# Editing a minibinder against a halobacterial output domain-containing protein

The target is a halobacterial output domain-containing protein from Halobacteria, possibly a single domain of it.

Target sequence: MSELQVDLRAAFEDEGYDVDDVTVNRDQVRIVLLAEGESASDLEAVTYGVVDEDDVLTMNVTTESVDGQGLSTVVTFRHRG

Starting binder sequence: SEPTEEERREFREMIMRNYTAIVKNIGREHTEEEVKEDFRILMESLLEDGDIDEEDLAYLYRRFNELLKAKQ

Computed backbone of the complex, before any changes:
């Protein structure tokens, strides 16, 4: 598990989110939260507490239906760094 | 070391899983134009860094355009 995966999970858990998964593959990051109705700006702020905004491309916050899990909030971005 | 074909496929499918969700949410948090620009920026970065090649690029754009058409 990378330091980035650990740091991202910790940051979201410290804010009270239920983190289902954090994946980093060739600088592409995907964070799955078991949460609904979250403010995109709040989730972006948590992320930017871990990584520098200047190192982030294609930040997206989306809602996704995950089989057998109900709705999740997914944060994705590319982290150059 | 060079990624295996399966590793390349898994990466392409991770990208498409992410953009499947993003495209489904066009009109809520993003405009279509914002999503297209995000995708273009990502593709340029992946090509520049050698994470994908031209064949992967063609595949990813084809899949992305199919997602956009299905949304309409």
């Amino acid at each position: 598990m990378s330091e980035l995966q650990v740091d991202l999970r910790a940051a979201f858990e410290d804010e009270g989110y239920d983190v289902d998964d954090v994946t980093v593959n060739r600088d592409q990051v995907r964070i799955v939260l078991l949460a609904e109705g979250e403010s995109a700006s709040d989730l972006e702020a948590v992320t930017y507490g871990v990584v520098d905004e200047d190192d982030v491309l294609t930040m997206n916050v989306t809602t996704e239906s995950v089989d057998g899990q109900g709705l999740s909030t997914v944060v994705t971005f590319r982290h150059r760094g | 070391s060079e990624p295996t074909e399966e590793e390349r496929r898994e990466f392409r499918e991770m990208i498409m899983r992410n953009y499947t969700a993003i495209v489904k949410n066009i009109g809520r948090e993003h405009t279509e134009e914002e999503v297209k620009e995000d995708f273009r920026i990502l593709m340029e970065s992946l090509l520049e860094d050698g994470d994908i090649d031209e064949e992967d690029l063609a595949y990813l754009y084809r899949r992305f355009n199919e997602l956009l058409k299905a949304k309409q």

All structures here come from modelling, and every effect on binding is predicted from them rather than measured.

## I22M

Binder Ile22, in helix 1, rests against the target's strand residues Asn60 and Thr62. With methionine in its place, the design ranks far lower than its parent, the starting binder. No reliable binding arrangement emerges, so the contacts cannot explain the loss, and Ile22 stays.

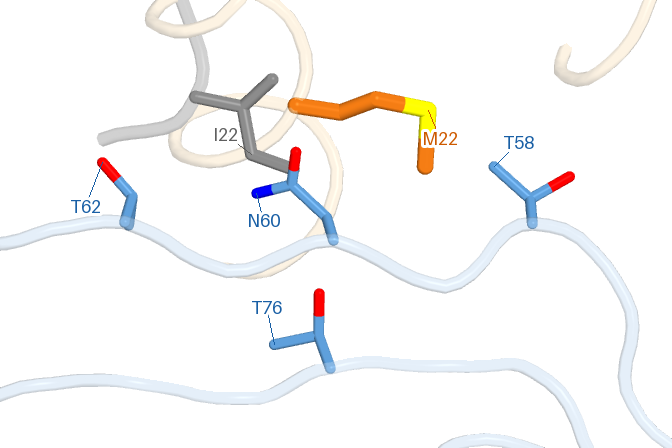
I22M, with the old side chain in gray, the new one in orange and target Thr58, Asn60, Thr62 and Thr76 in blue. Here and below, any dashes link polar atoms that lie close in one sampled model; only those that persist from model to model count as bonds in the text.

## R8K

Lysine replaces Arg8, a helix 1 residue that only grazes target Arg26. The design underperforms in silico and is dropped. Its placement on the target is uncertain, and so marginal a contact does not explain why an edit that keeps the charge should matter.

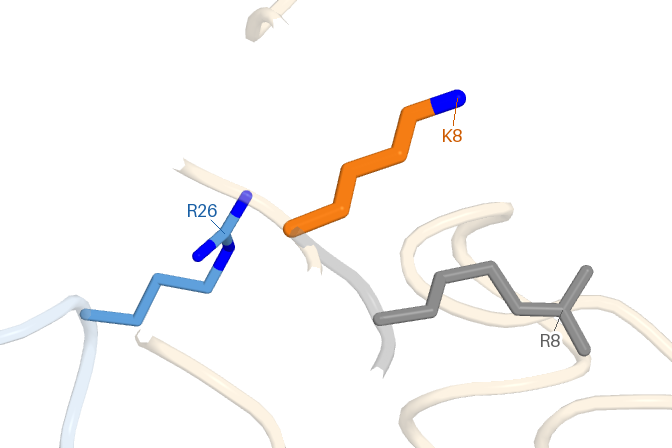
R8K beside target Arg26.

## R17H+N18S

In helix 1, binder Arg17 lies against target Arg30 despite their like charges, while binder Asn18 hydrogen-bonds to that arginine and touches target Thr76. Changing them to histidine and serine gives a design that ranks far worse, and the parent stands. The complex is poorly defined. Serine may be too short to keep the hydrogen bond, but neither edit can be blamed separately.

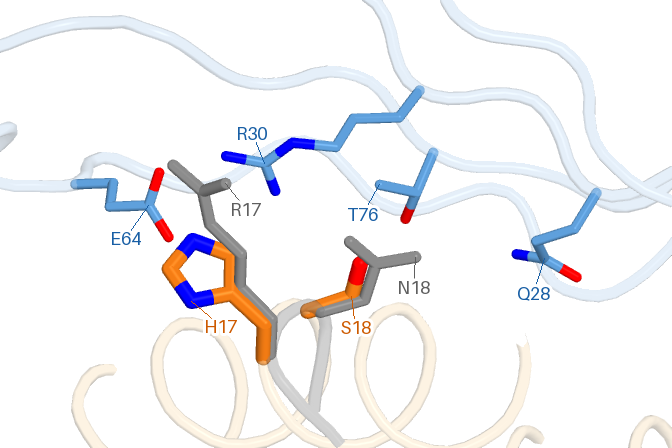
R17H+N18S laid onto the parent's pose, with target Gln28, Arg30, Glu64 and Thr76.

## F11W

Binder Phe11, in helix 1, covers target Asn25, Arg26 and Gln28 around a turn between strands. The tryptophan design ranks lower, so Phe11 remains. No dependable pose is found; perhaps the larger double ring fits this turn less well.

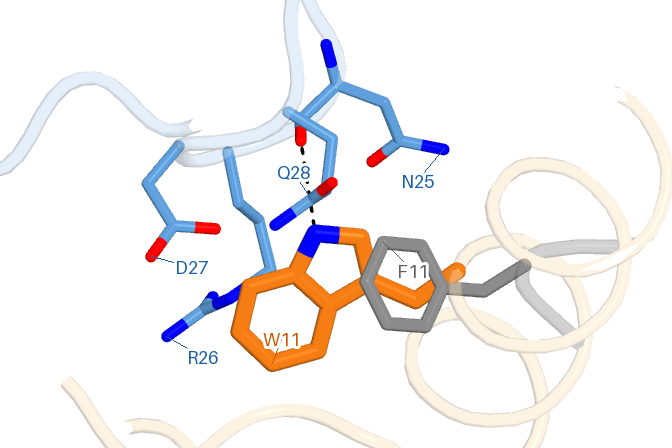
F11W with target Asn25, Arg26, Asp27 and Gln28.

## H30Y

Tyrosine replaces His30, which sits in the binder loop after helix 1 and brushes target Asn60 and Val61. This design underperforms the parent in silico by a wide margin and is set aside. Its contacts are uncertain, though the loop may lack room for a longer aromatic side chain.

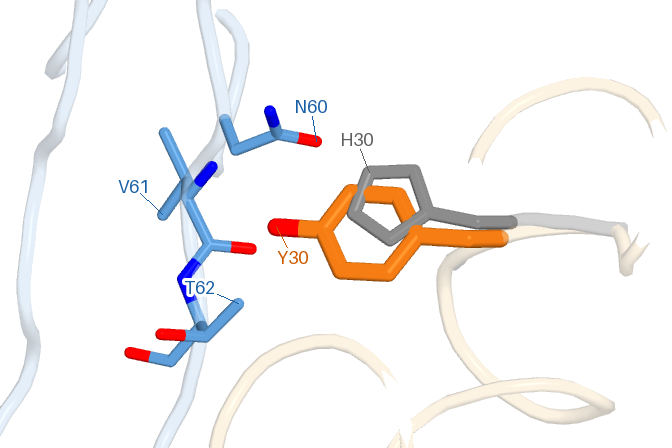
H30Y overlaid on the parent's pose, near target Asn60, Val61 and Thr62.

## D38T+L46F

Both edits fall in helix 2, where Asp38 touches target Thr58 and hydrogen-bonds to target Asn60, and Leu46 leans on target Arg78. The design ranks much lower, and neither edit is kept. With no clear pose, the cause is open: β-branched threonine could weaken the helix or lose the hydrogen bond, and phenylalanine could crowd the arginine.

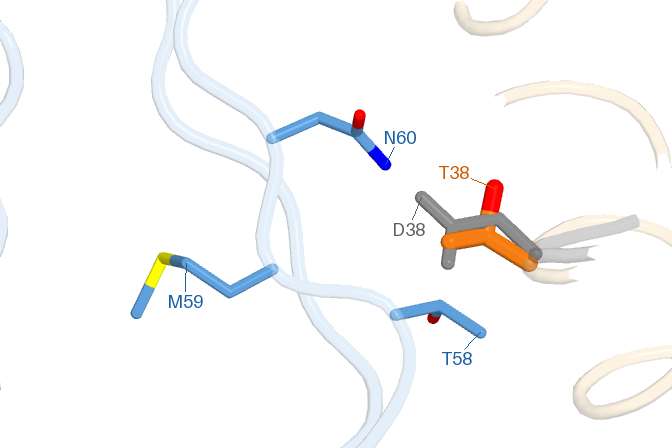
D38T laid onto the parent's pose, with target Thr58, Met59 and Asn60.

## M14R

Binder Met14, in helix 1, lies across target Thr23, Asn25 and Gln28. Arginine here ranks far worse and is discarded. The model cannot place the binder convincingly, possibly because the edit brings another positive charge near target Arg30.

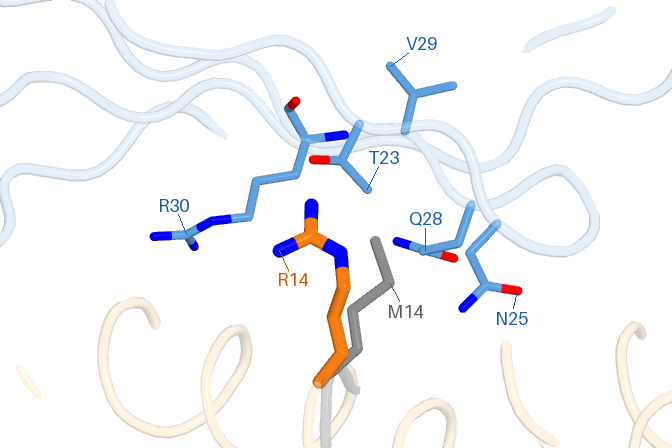
M14R on the parent's pose, with target Thr23, Asn25, Gln28, Val29 and Arg30.

## N25Y

The binder's own Asn25, late in helix 1, hydrogen-bonds to the backbone of target Thr63. With tyrosine there, the design ranks higher and becomes the parent.

Tyr25 keeps a hydrogen bond to that backbone and also rests on target Thr62, which binder Ala21 now touches too. The likely advantage is that tyrosine does two jobs: its hydroxyl can bond to the strand while its ring covers a neighboring side chain.

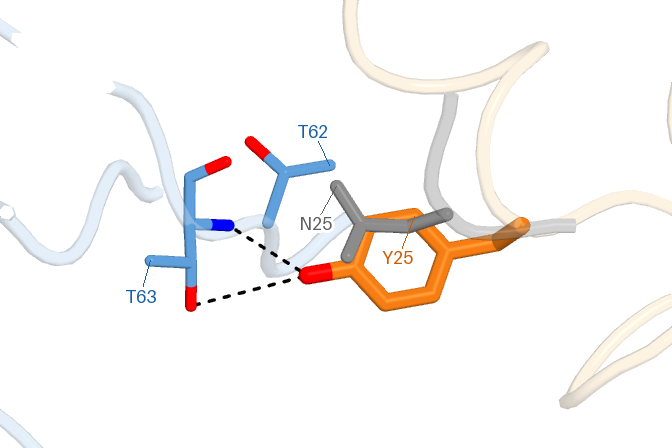
N25Y with target Thr62 and Thr63.

## M14L

In the new parent, binder Met14 contacts target Asn25 and Gln28. Substituting leucine makes the design rank far lower, so methionine stays. No trustworthy pose results. Leucine is also hydrophobic, which suggests that reach or shape matters here as well.

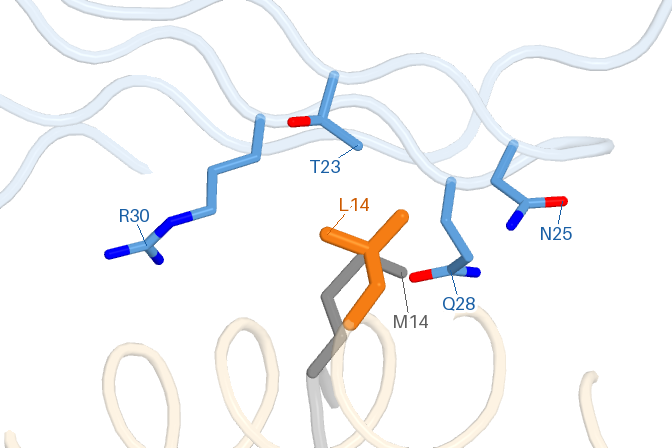
M14L with target Thr23, Asn25, Gln28 and Arg30.

## M14F

Phenylalanine now replaces the same methionine over target Asn25 and Gln28. The design strongly underperforms in silico, leaving the parent unchanged. Its binding geometry is unresolved; a rigid ring may be hard to accommodate in this parent's interface.

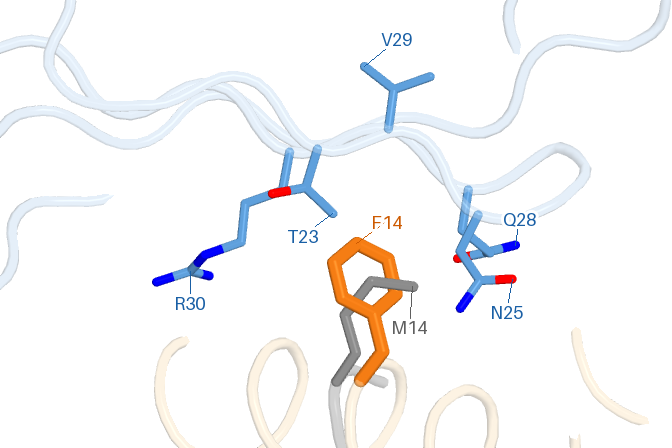
M14F with target Thr23, Asn25, Gln28, Val29 and Arg30.

## R17E+Y25L

Binder Arg17, next to target Arg30, becomes glutamate, and binder Tyr25, which touches target Thr62 and bonds to the Thr63 backbone, becomes leucine. The pair ranks much worse and is not carried forward. There is no reliable complex to inspect. Glutamate might be expected to suit a nearby arginine, but leucine's side chain cannot hydrogen-bond, and the two effects cannot be separated.

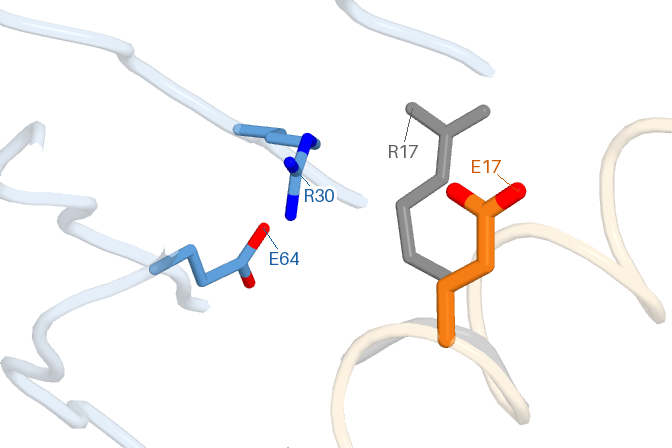
R17E superimposed on the parent's pose, with target Arg30 and Glu64.

## Y61K

Binder Tyr61, in helix 3, has no consistent contact with the target. The lysine design ranks far below the parent and is dropped. Its pose is uncertain, and interface contacts offer no explanation. The tyrosine may instead support the binder's own fold.

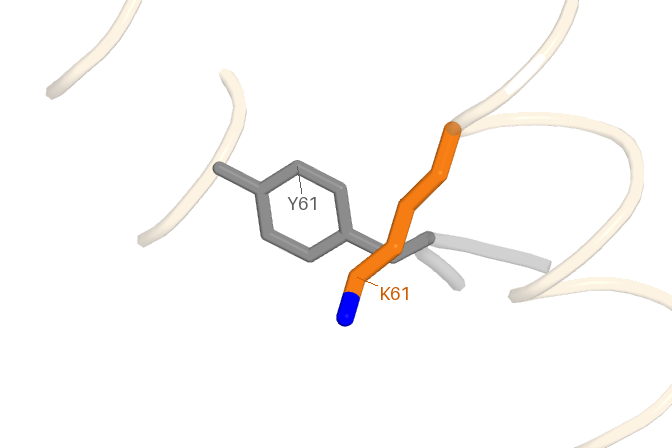
Y61K, with no target residue close enough to be drawn.

## A21T

Ala21, in helix 1, sits against target Thr62 and Glu64. Threonine at this position ranks far worse, so alanine is retained. The model settles on no clear arrangement. A branched side chain plausibly needs more room than this close approach allows, and threonine also favors helices less than alanine does.

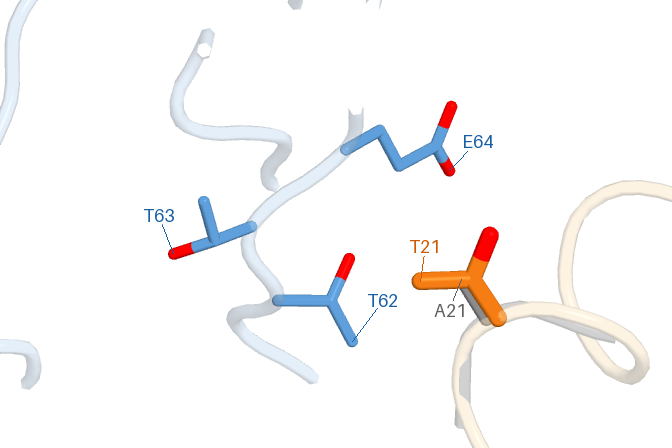
A21T laid onto the parent's pose, with target Thr62, Thr63 and Glu64.

## M14F+D38N

Phenylalanine replaces binder Met14, over target Asn25 and Gln28, while asparagine replaces binder Asp38, which touches target Thr58 and hydrogen-bonds to target Asn60. The design outperforms the parent in silico, and both edits are carried forward alongside N25Y.

Phe14 spreads across target Thr23, Asn25, Gln28 and Arg30. Asn38 still touches target Thr58 but now bonds to its backbone instead of to Asn60. Elsewhere, binder Tyr25 shifts its packing from target Thr62 to Thr63, and binder Glu29 gains packing and a hydrogen bond with Thr62. Binder Phe11 loses contact with target Gln28, as does binder Ala21 with target Thr62.

M14F alone ranks far lower on the same parent, so D38N makes the difference when Phe14 is present. Unlike aspartate, asparagine has a side chain that can donate a hydrogen bond, which may let the binder settle in a position that suits the ring. D38N is not tested alone, so its independent value is unknown.

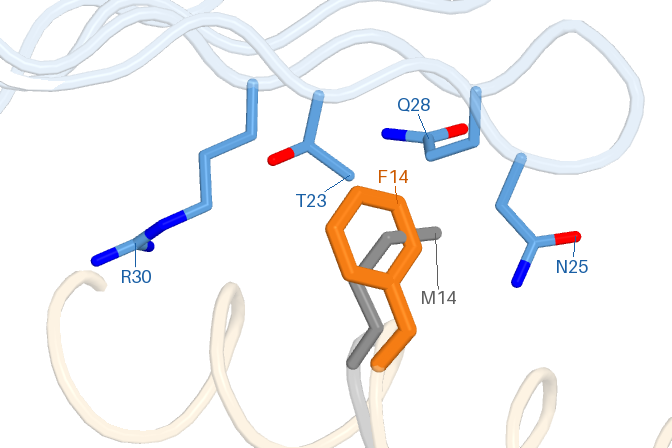
M14F in the M14F+D38N design, with target Thr23, Asn25, Gln28 and Arg30.

## R17K+E29A

Binder Arg17 still lies against target Arg30. Glu29, in the binder loop, touches target Thr62 and hydrogen-bonds to Thr62 and Thr63, including the latter's backbone. Changing the two to lysine and alanine gives a much lower-ranking design, and the parent stands. No convincing pose remains. Losing the glutamate's hydrogen bonds is a plausible cause, although the lysine may contribute.

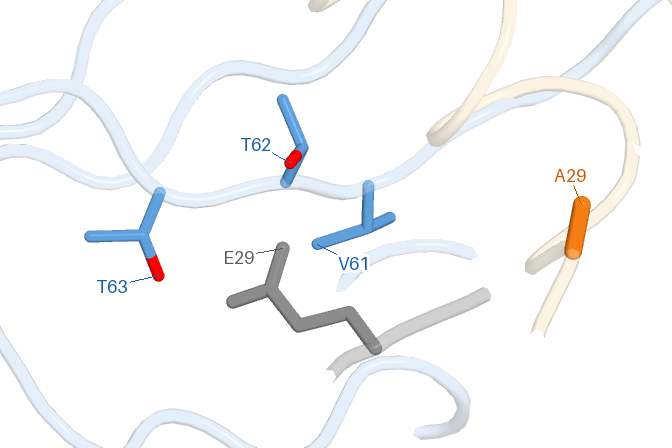
E29A overlaid on the parent's pose, with target Val61, Thr62 and Thr63.

## I22M

Methionine replaces binder Ile22, which contacts target Asn60 and Thr62 in the current parent. The design ranks far higher, and the edit is kept.

Met22 touches the same two residues, but the neighboring loop adjusts. Binder Glu29 adds packing against target Thr63, and binder His30 trades its hydrogen bonds to target Asn60 and the Val61 backbone for a hydrogen bond and packing at Thr62. The same edit ranks far lower in the starting binder, so its value depends on the intervening edits. Flexible, unbranched methionine may let the loop fit more closely only once those edits have reshaped the interface.

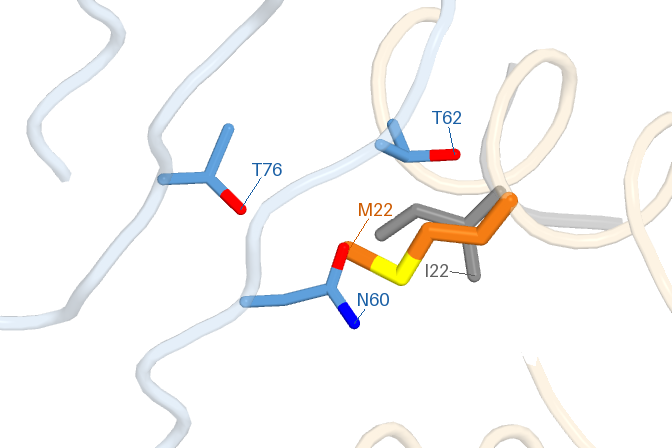
I22M with target Asn60, Thr62 and Thr76.

## M14F+I22M+N25Y+D38N

The best design overall combines these four edits. It ranks far higher than the starting binder, and its interface is predicted with confidence.

Final binder sequence: SEPTEEERREFREFIMRNYTAMVKYIGREHTEEEVKENFRILMESLLEDGDIDEEDLAYLYRRFNELLKAKQ

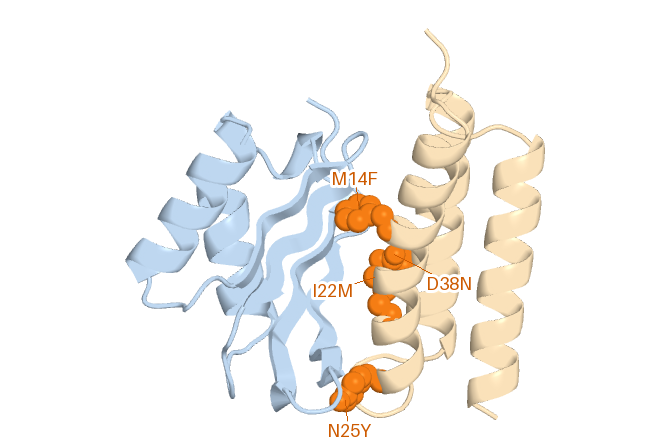
The whole final complex, with the target in pale blue, the binder in pale orange and the side chains changed by M14F+I22M+N25Y+D38N as orange spheres.

The predictions favor a binder that covers the target's polar strands with well-fitted nonpolar side chains and surrounds them with hydrogen bonds. In helix 1, aromatic Phe11 and Phe14, together with Ile15, cover the region around target Asn25 and Gln28. Binder Asn18 bonds to target Arg30, while binder Arg17 forms a salt bridge with target Glu64. A small Ala21, a flexible Met22 and an aromatic Tyr25 follow the target strand from Asn60 to Glu64, where the binder's polar Glu29 and His30 bond to the threonines.

In helix 2, the favored design has a neutral amide at position 38 for the backbone of target Thr58. Farther along, binder Ser45, Asp49 and Asp51 offer a hydroxyl and negative charges to target Arg78, although no edit tests these three.

In the parents tried, the predictions disfavor larger side chains at binder positions 11, 21 and 30, arginine or leucine at 14, and lysine at 8 or 61. Phe14 and Met22 are favored only in context, so they are best used together with Tyr25 and Asn38.